Mutational analysis of an antibody Fv designed against a bacterial OmpA family protein

The Fv covered a largely helical surface of its target, a bacterial OmpA family protein, where charged and polar side chains lay among aliphatic and aromatic ones. All structures and binding effects described here were computed, not measured, and the predictions may be mistaken.

Target sequence: MAIKVQGYPGSRVVIDGHTDSVGSKEYNQELSVNRAKAVRDYFLTIENLINFQIEIHGYGESQPIAPNETEEGREKNRRVEIIIVP

Starting Fv: VH: QVQLVQSGGEVKKPGASVKVSCKASGYNLGDYTVSWVRQAPGQGLEWMGWILAEFGFKKYAQKVQGRVSMTIDTHTSTANMELRSLRSDDTAVYYCAKGSSPDQGEIFSDAMGVWGQGTTVTVSS VL: DVVMTQSPLSLPVTLGQPASISCRSSQSLLHPDGINLLSWFQQRPGQSPRRLIYKASTRASGVPDRFSGSGSGTDFTLKISRVEAEDVGVYYCMQGLRSPFTFGGGTKVEIK

Folding the sequences together gives this model.
Amino acid sequence: MAIKVQGYPGSRVVIDGHTDSVGSKEYNQELSVNRAKAVRDYFLTIENLINFQIEIHGYGESQPIAPNETEEGREKNRRVEIIIVP
Amino acid sequence: QVQLVQSGGEVKKPGASVKVSCKASGYNLGDYTVSWVRQAPGQGLEWMGWILAEFGFKKYAQKVQGRVSMTIDTHTSTANMELRSLRSDDTAVYYCAKGSSPDQGEIFSDAMGVWGQGTTVTVSS
Amino acid sequence: DVVMTQSPLSLPVTLGQPASISCRSSQSLLHPDGINLLSWFQQRPGQSPRRLIYKASTRASGVPDRFSGSGSGTDFTLKISRVEAEDVGVYYCMQGLRSPFTFGGGTKVEIK
Repeated sequence: MAIKVQGYPGSRVVIDGHTDSVGSKEYNQELSVNRAKAVRDYFLTIENLINFQIEIHGYGESQPIAPNETEEGREKNRRVEIIIVP
Repeated sequence: QVQLVQSGGEVKKPGASVKVSCKASGYNLGDYTVSWVRQAPGQGLEWMGWILAEFGFKKYAQKVQGRVSMTIDTHTSTANMELRSLRSDDTAVYYCAKGSSPDQGEIFSDAMGVWGQGTTVTVSS
Repeated sequence: DVVMTQSPLSLPVTLGQPASISCRSSQSLLHPDGINLLSWFQQRPGQSPRRLIYKASTRASGVPDRFSGSGSGTDFTLKISRVEAEDVGVYYCMQGLRSPFTFGGGTKVEIK
């Protein structure tokens, strides 16, 4: 289910991309940024984000939330996080 | 050798449903956006919606919201669009089109780069 | 909805001469990263549409150099530097910034 961004004008939206540890760190950094941008672009089509302050960050593989040694953990690490700051 | 090959034309009565399939080859269908566009006889192009299976994103044009479903079957490399409660003004050629991948950072700027051959749907009473 | 207005609706041209098609949007198509989400498509008689230009000015792979796109914000132009017989068809602009994505009404290019 897509997250609906219905906030006050001027709200800050932070979109953080993350990867698992498969691949080079340089590749994963670029991938994490690109996936965060894809989420921003999706929201742009459904919300007037011109009234929001959008921040995009890619963290590559540097911030795992689960072990990269298992496929289950890698799947959890392959994520995009969205934080709405009033 | 990216290709999109669509299912054959159909004739339907008002109130029926139609499913148009779009078989992709030469790439991983679930990783790229798929758009659906229709063209009524003698008319221009009308966007119906799009789907991106990898992220679970989809969006339908308001005009067909509630009557349309778009799905991706990665096993058969097939995108499907179903339109229900058909009306005569749904008569059109229906196209699928391949967009870009989120992994490349551009999911709408490189929209609709490869098109299927079109599927004619005729709705007559 | 973003309204896309093309002019002219019909464009008879002489072989070897330039052609120019205008597309105007009711809202700016400028994406926050500074790109214009405007594409141009060609539909030859009896065929599927073919993308010519995206991001307002980027020529798609395999599209001849005689096609070029320009413009920014709300005003965009497709130019054909020297029209060839194979360029006959209907040309559409499309915005990809706001859902629903919308096309212009089309410009029919014919050889006179």

Binder residues are labelled HC (heavy chain) or LC (light chain) and numbered sequentially along each chain, not by an antibody scheme. At the outset, CDR-H2 met target R35, A38, V39, Y42 and I46, while CDR-H3 ran from target L31 to T45. CDR-L1 and CDR-L3 covered target R40, D41, L44, T45 and E47. Each design was compared with its parent, the best design up to that point.

1. HC F57→P / LC L97→S was predicted to weaken binding greatly. In the parent, HC F57 lay against target V39 and Y42, and LC L97 against target L44. The variant could not be placed reliably on the target, so its contacts were unknown. Proline may have distorted CDR-H2, and serine offered less nonpolar surface than leucine, but the two effects could not be separated.

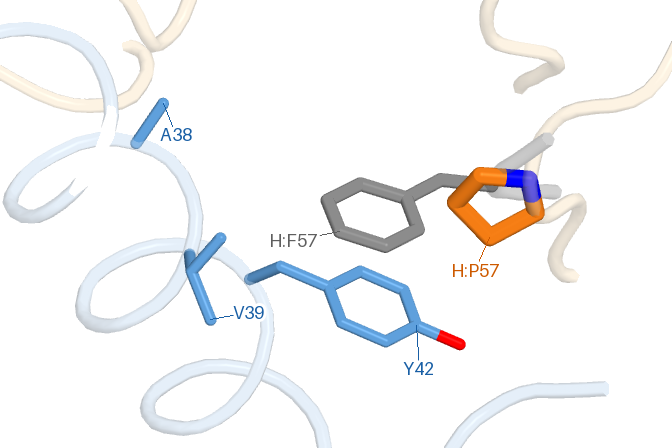
HC F57→P beside target A38, V39 and Y42, with the variant laid onto the parent's pose (old side chain gray, new side chain orange, target residues blue). Only one of the repeated predictions is pictured each time, with dashes for its possible hydrogen bonds; the text counts only contacts that most of the models share.

2. For HC P102→V / HC D103→F / LC D33→E, predicted affinity was lower. HC P102 had rested on target A38, whereas valine only grazed target N34. Phenylalanine at HC 103 kept the contact with target L31 and the backbone hydrogen bond to target N34, but could not replace the aspartate's salt bridge to target R35. LC E33 still paired with target R40, making the CDR-H3 mutations the likelier cause.

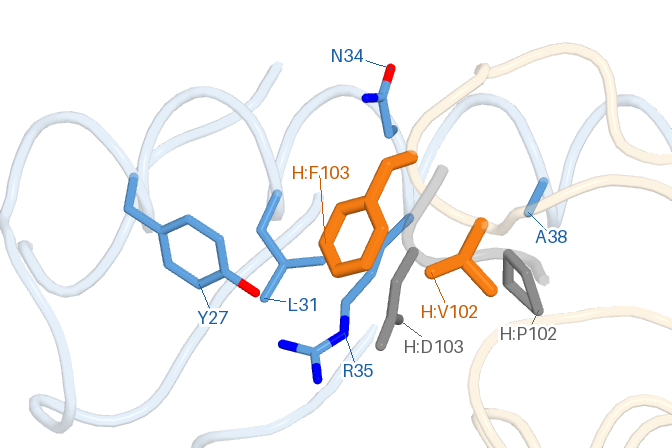
HC P102→V and HC D103→F with target Y27, L31, N34, R35 and A38.

3. HC F57→A left predicted binding essentially unchanged, and the parent was kept. Alanine gave up the ring's contacts with target V39 and Y42 and only brushed target M1. HC F55 also lost target V39, while HC D103 gained packing against target R35. The ring was evidently dispensable in this parent, suggesting that its removal alone did not account for design 1.

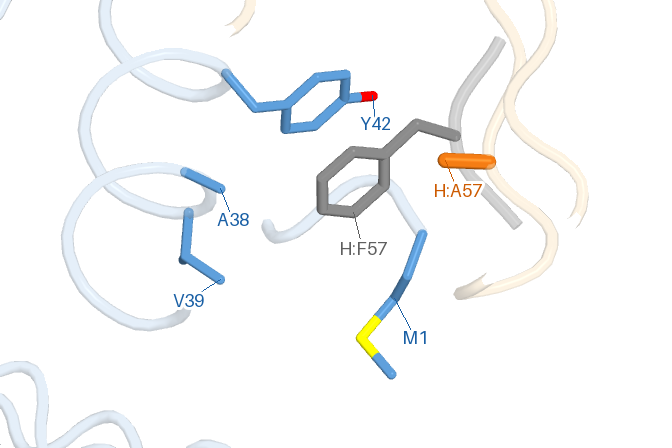
HC F57→A with target M1, A38, V39 and Y42.

4. LC P32→S / LC R98→N was computed to be unfavorable. LC P32 had touched target L44, and LC R98 had hydrogen-bonded to the backbone of target L44 and E47. Neither replacement held a lasting contact, asparagine probably being too short to reach. The backbone hydrogen bond between LC S99 and target T45 also disappeared, as did the contact of HC F55 with target A38, so the pair seemed to loosen the interface more widely.

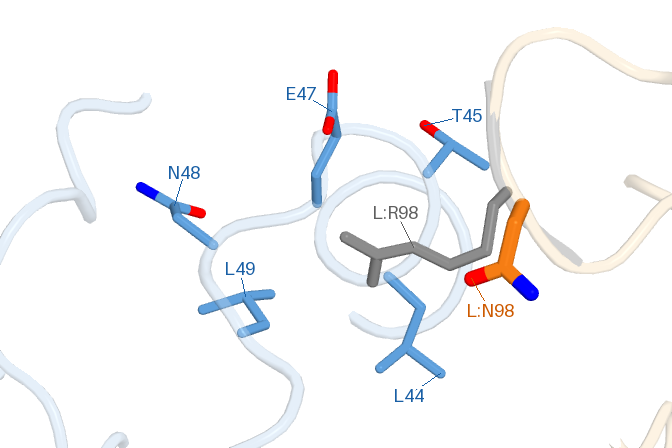
LC R98→N with target L44, T45, E47, N48 and L49.

5. HC E54→S was predicted to strengthen binding, and this design became the parent. The glutamate had formed a salt bridge with target R35, while serine made no persistent contact, so the contacts did not explain the gain. One possibility was that target R35, already paired with HC D103, did not repay the cost of desolvating another carboxylate.

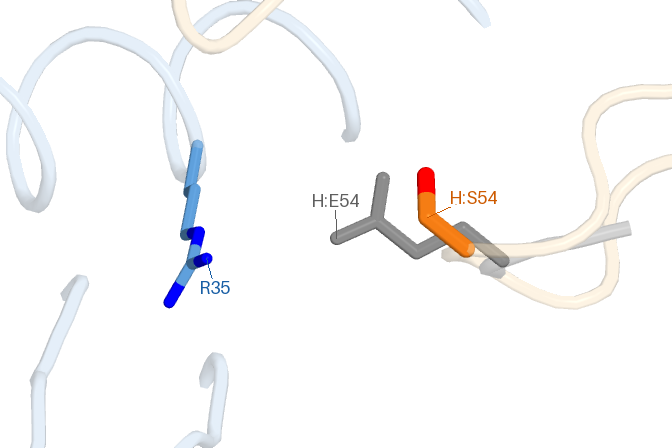
HC E54→S beside target R35.

6. With HC G105→I, predicted binding was reduced. The glycine had been at the fringe of target N34, and isoleucine reached target E30. This new contact set a nonpolar group against an acidic residue, a poor chemical match. A β-branched side chain may also have restricted a backbone that relied on glycine's flexibility.

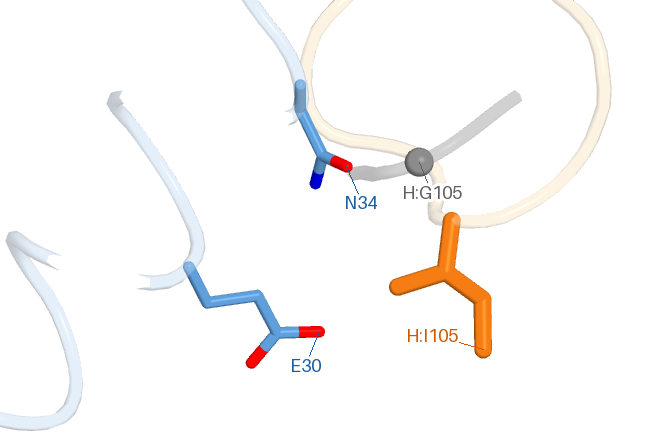
HC G105→I with target E30 and N34.

7. The HC F55→P / HC F57→I / LC S99→T design was expected to be a much weaker binder. HC F55 had spanned target R35, A38 and V39, and proline retained none of these contacts. HC I57 kept target Y42 but lost V39. LC T99 preserved the main-chain hydrogen bond with target T45 and added further bonding to that residue's backbone. Since HC 57 had tolerated alanine, the change at HC 55 was the leading suspect, although it was never tested alone.

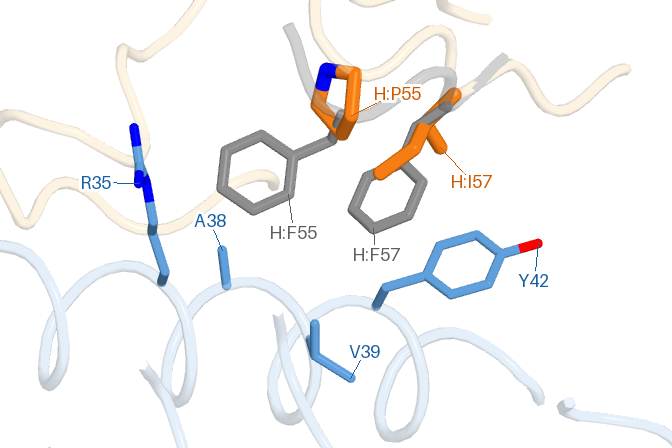
HC F55→P and HC F57→I with target R35, A38, V39 and Y42.

8. Predicted affinity was lower after HC F108→D. The phenylalanine had nestled against target D41 and Y42, and aspartate engaged neither. The mutation probably both removed useful nonpolar packing and brought a negative charge near the carboxylate of target D41.

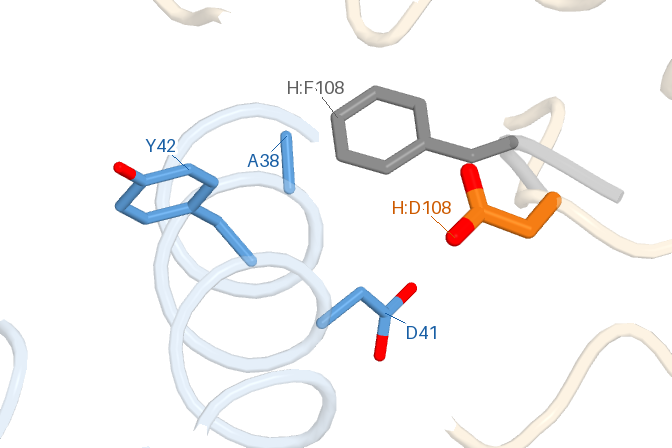
HC F108→D with target A38, D41 and Y42.

9. LC D33→R / LC L97→G / LC F101→M was computed to be highly unfavorable. In the parent, LC D33 formed a salt bridge with target R40, LC L97 skimmed target L44 and T45, and LC F101 lay against target T45. No dependable binding mode emerged for the variant. Repulsion between the new arginine and target R40 was a plausible cause, but the two CDR-L3 mutations could also have contributed.

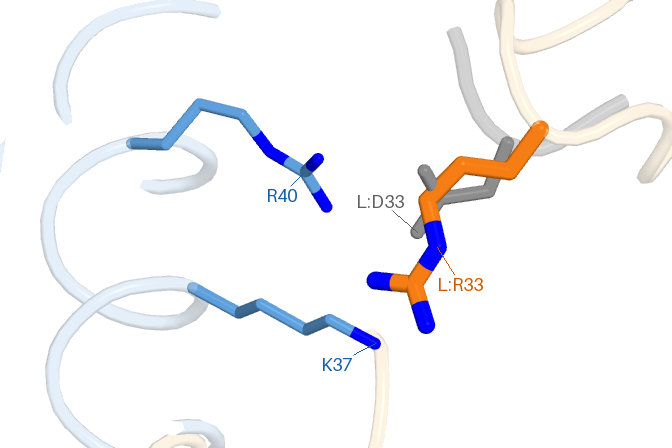
LC D33→R near target K37 and R40, with the variant laid onto the parent's pose.

10. LC D33→S was predicted to weaken binding. The salt bridge to target R40 vanished with nothing in its place, and LC S99 lost its packing against target T45. This single mutation supported the value of an acid at LC 33: unlike the ion pair removed in design 5, this one appeared to contribute.

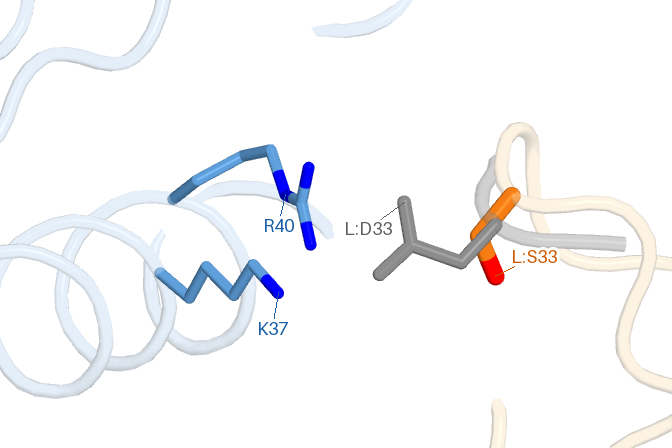
LC D33→S near target K37 and R40.

11. Predicted binding was improved by HC S109→G / LC S99→A, and both mutations were carried forward. HC 109 had no stable contact with the target before or after. LC A99 kept the serine's packing and backbone hydrogen bond with target T45, so the hydroxyl was not needed for either. Elsewhere, HC K58 gained a backbone hydrogen bond to target Y42. A small adjustment of the loops may have allowed this, though neither mutation could be credited individually.

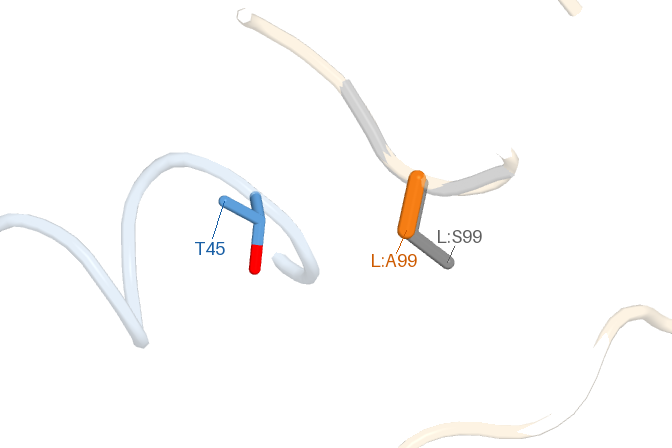
LC S99→A beside target T45.

12. For HC Q104→P, predicted affinity was far lower. Proline sat more closely against target N34 than glutamine had, and HC F55 and HC F108 gained contacts with target V39 and T45, respectively. However, the adjacent HC D103 lost its packing with target L31, its backbone hydrogen bond to N34 and its salt bridge to R35. Proline's constrained backbone had probably reshaped the loop and displaced the aspartate, at a cost the added packing could not offset.

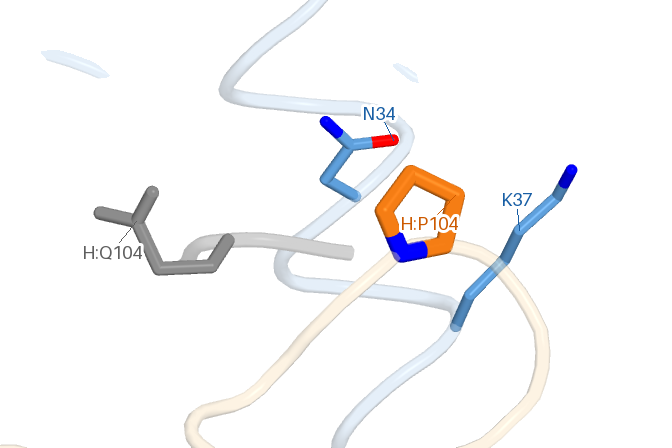
HC Q104→P with target N34 and K37, the parent binder laid onto the new pose.

13. HC A111→G made no appreciable difference to predicted binding and was not retained. Neither residue maintained contact with the target, consistent with a methyl group that played little part in the interface.

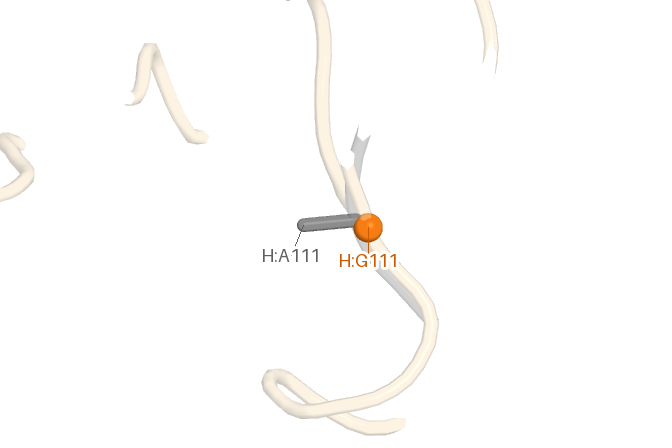
HC A111→G, with no target residue near enough to be drawn.

14. HC F57→L / HC K59→L / HC D103→S gave a design expected to be a weaker binder. HC L57 held target Y42 but not V39, and HC L59 touched target I46 as lysine had. HC S103 kept only the backbone hydrogen bond to target N34, losing L31 and the salt bridge to R35. The HC K58 bond to target Y42 and the HC F108 contact with target A38 were also lost. As in designs 2 and 12, loss of the HC 103 salt bridge accompanied the decline, though other changes again came with it.

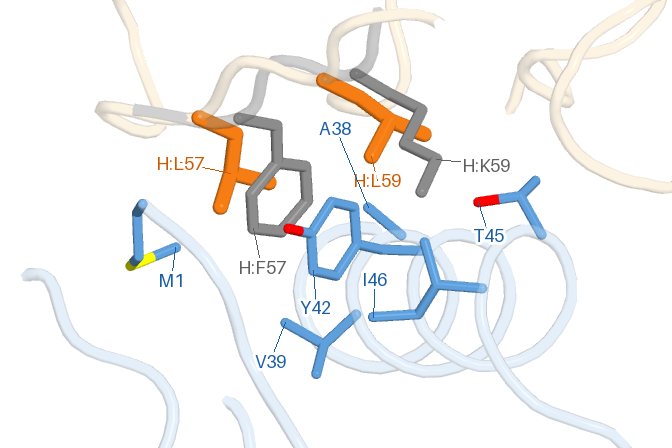
HC F57→L and HC K59→L with target M1, A38, V39, Y42, T45 and I46.

15. Predicted affinity was higher with HC I107→M / HC F108→L / LC P32→V, and the design replaced its parent. HC 107 remained in marginal contact with target D41. HC L108 gave up target A38 but kept D41 and Y42, which aspartate had failed to do. LC V32 retained target L44 and extended to R40. In CDR-H2, HC F55 gained target M1 and V39 and HC F57 gained target I3, while HC D103 lost its backbone hydrogen bond to target N34. Broader nonpolar packing may have produced the gain, but no mutation was isolated.

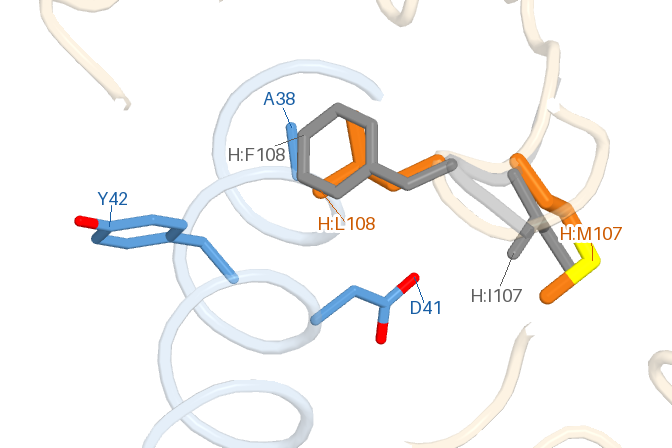
HC I107→M and HC F108→L with target A38, D41 and Y42.

Design 15 was the best overall, with a confidently modelled interface and far higher predicted affinity than the starting Fv. It carried HC E54→S / HC I107→M / HC F108→L / HC S109→G / LC P32→V / LC S99→A. In this model, HC S54 also formed a backbone hydrogen bond with target M1.

Final Fv: VH: QVQLVQSGGEVKKPGASVKVSCKASGYNLGDYTVSWVRQAPGQGLEWMGWILASFGFKKYAQKVQGRVSMTIDTHTSTANMELRSLRSDDTAVYYCAKGSSPDQGEMLGDAMGVWGQGTTVTVSS VL: DVVMTQSPLSLPVTLGQPASISCRSSQSLLHVDGINLLSWFQQRPGQSPRRLIYKASTRASGVPDRFSGSGSGTDFTLKISRVEAEDVGVYYCMQGLRAPFTFGGGTKVEIK

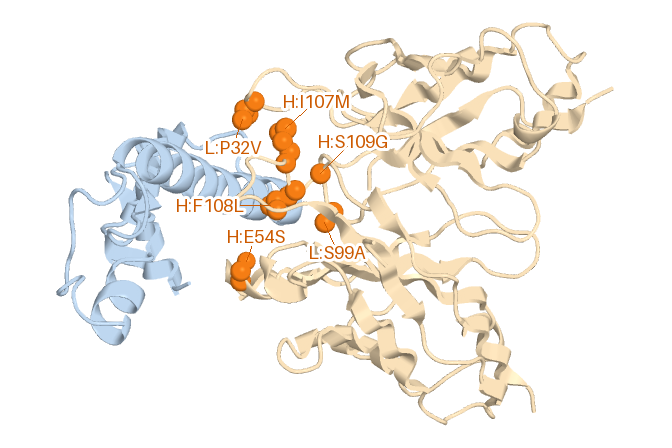
The whole final complex, with the target pale blue, the binder pale orange and side chains that differ from the start as orange spheres.

Taken together, the predictions favored an acidic partner for each of two target arginines: LC D33 for R40 and, less directly shown, HC D103 for R35. Serine was preferred to a further acid at HC 54. Between these ion pairs and along the helical surface, they favored nonpolar cover, with HC F55 over target R35, A38 and V39, leucine or phenylalanine at HC 108 against target D41 and Y42, and valine or proline at LC 32 against target L44. The best design also kept a long hydrogen-bond donor, LC R98, at the backbone of target L44, and a small residue at LC 99 beside target T45. HC 57 and HC 111 each tolerated a smaller side chain. The predictions argued against an acid at HC 108, loss of the acid at LC 33, isoleucine at HC 105 and proline at HC 104. Prolines in CDR-H2, tested only alongside other mutations, also warranted caution.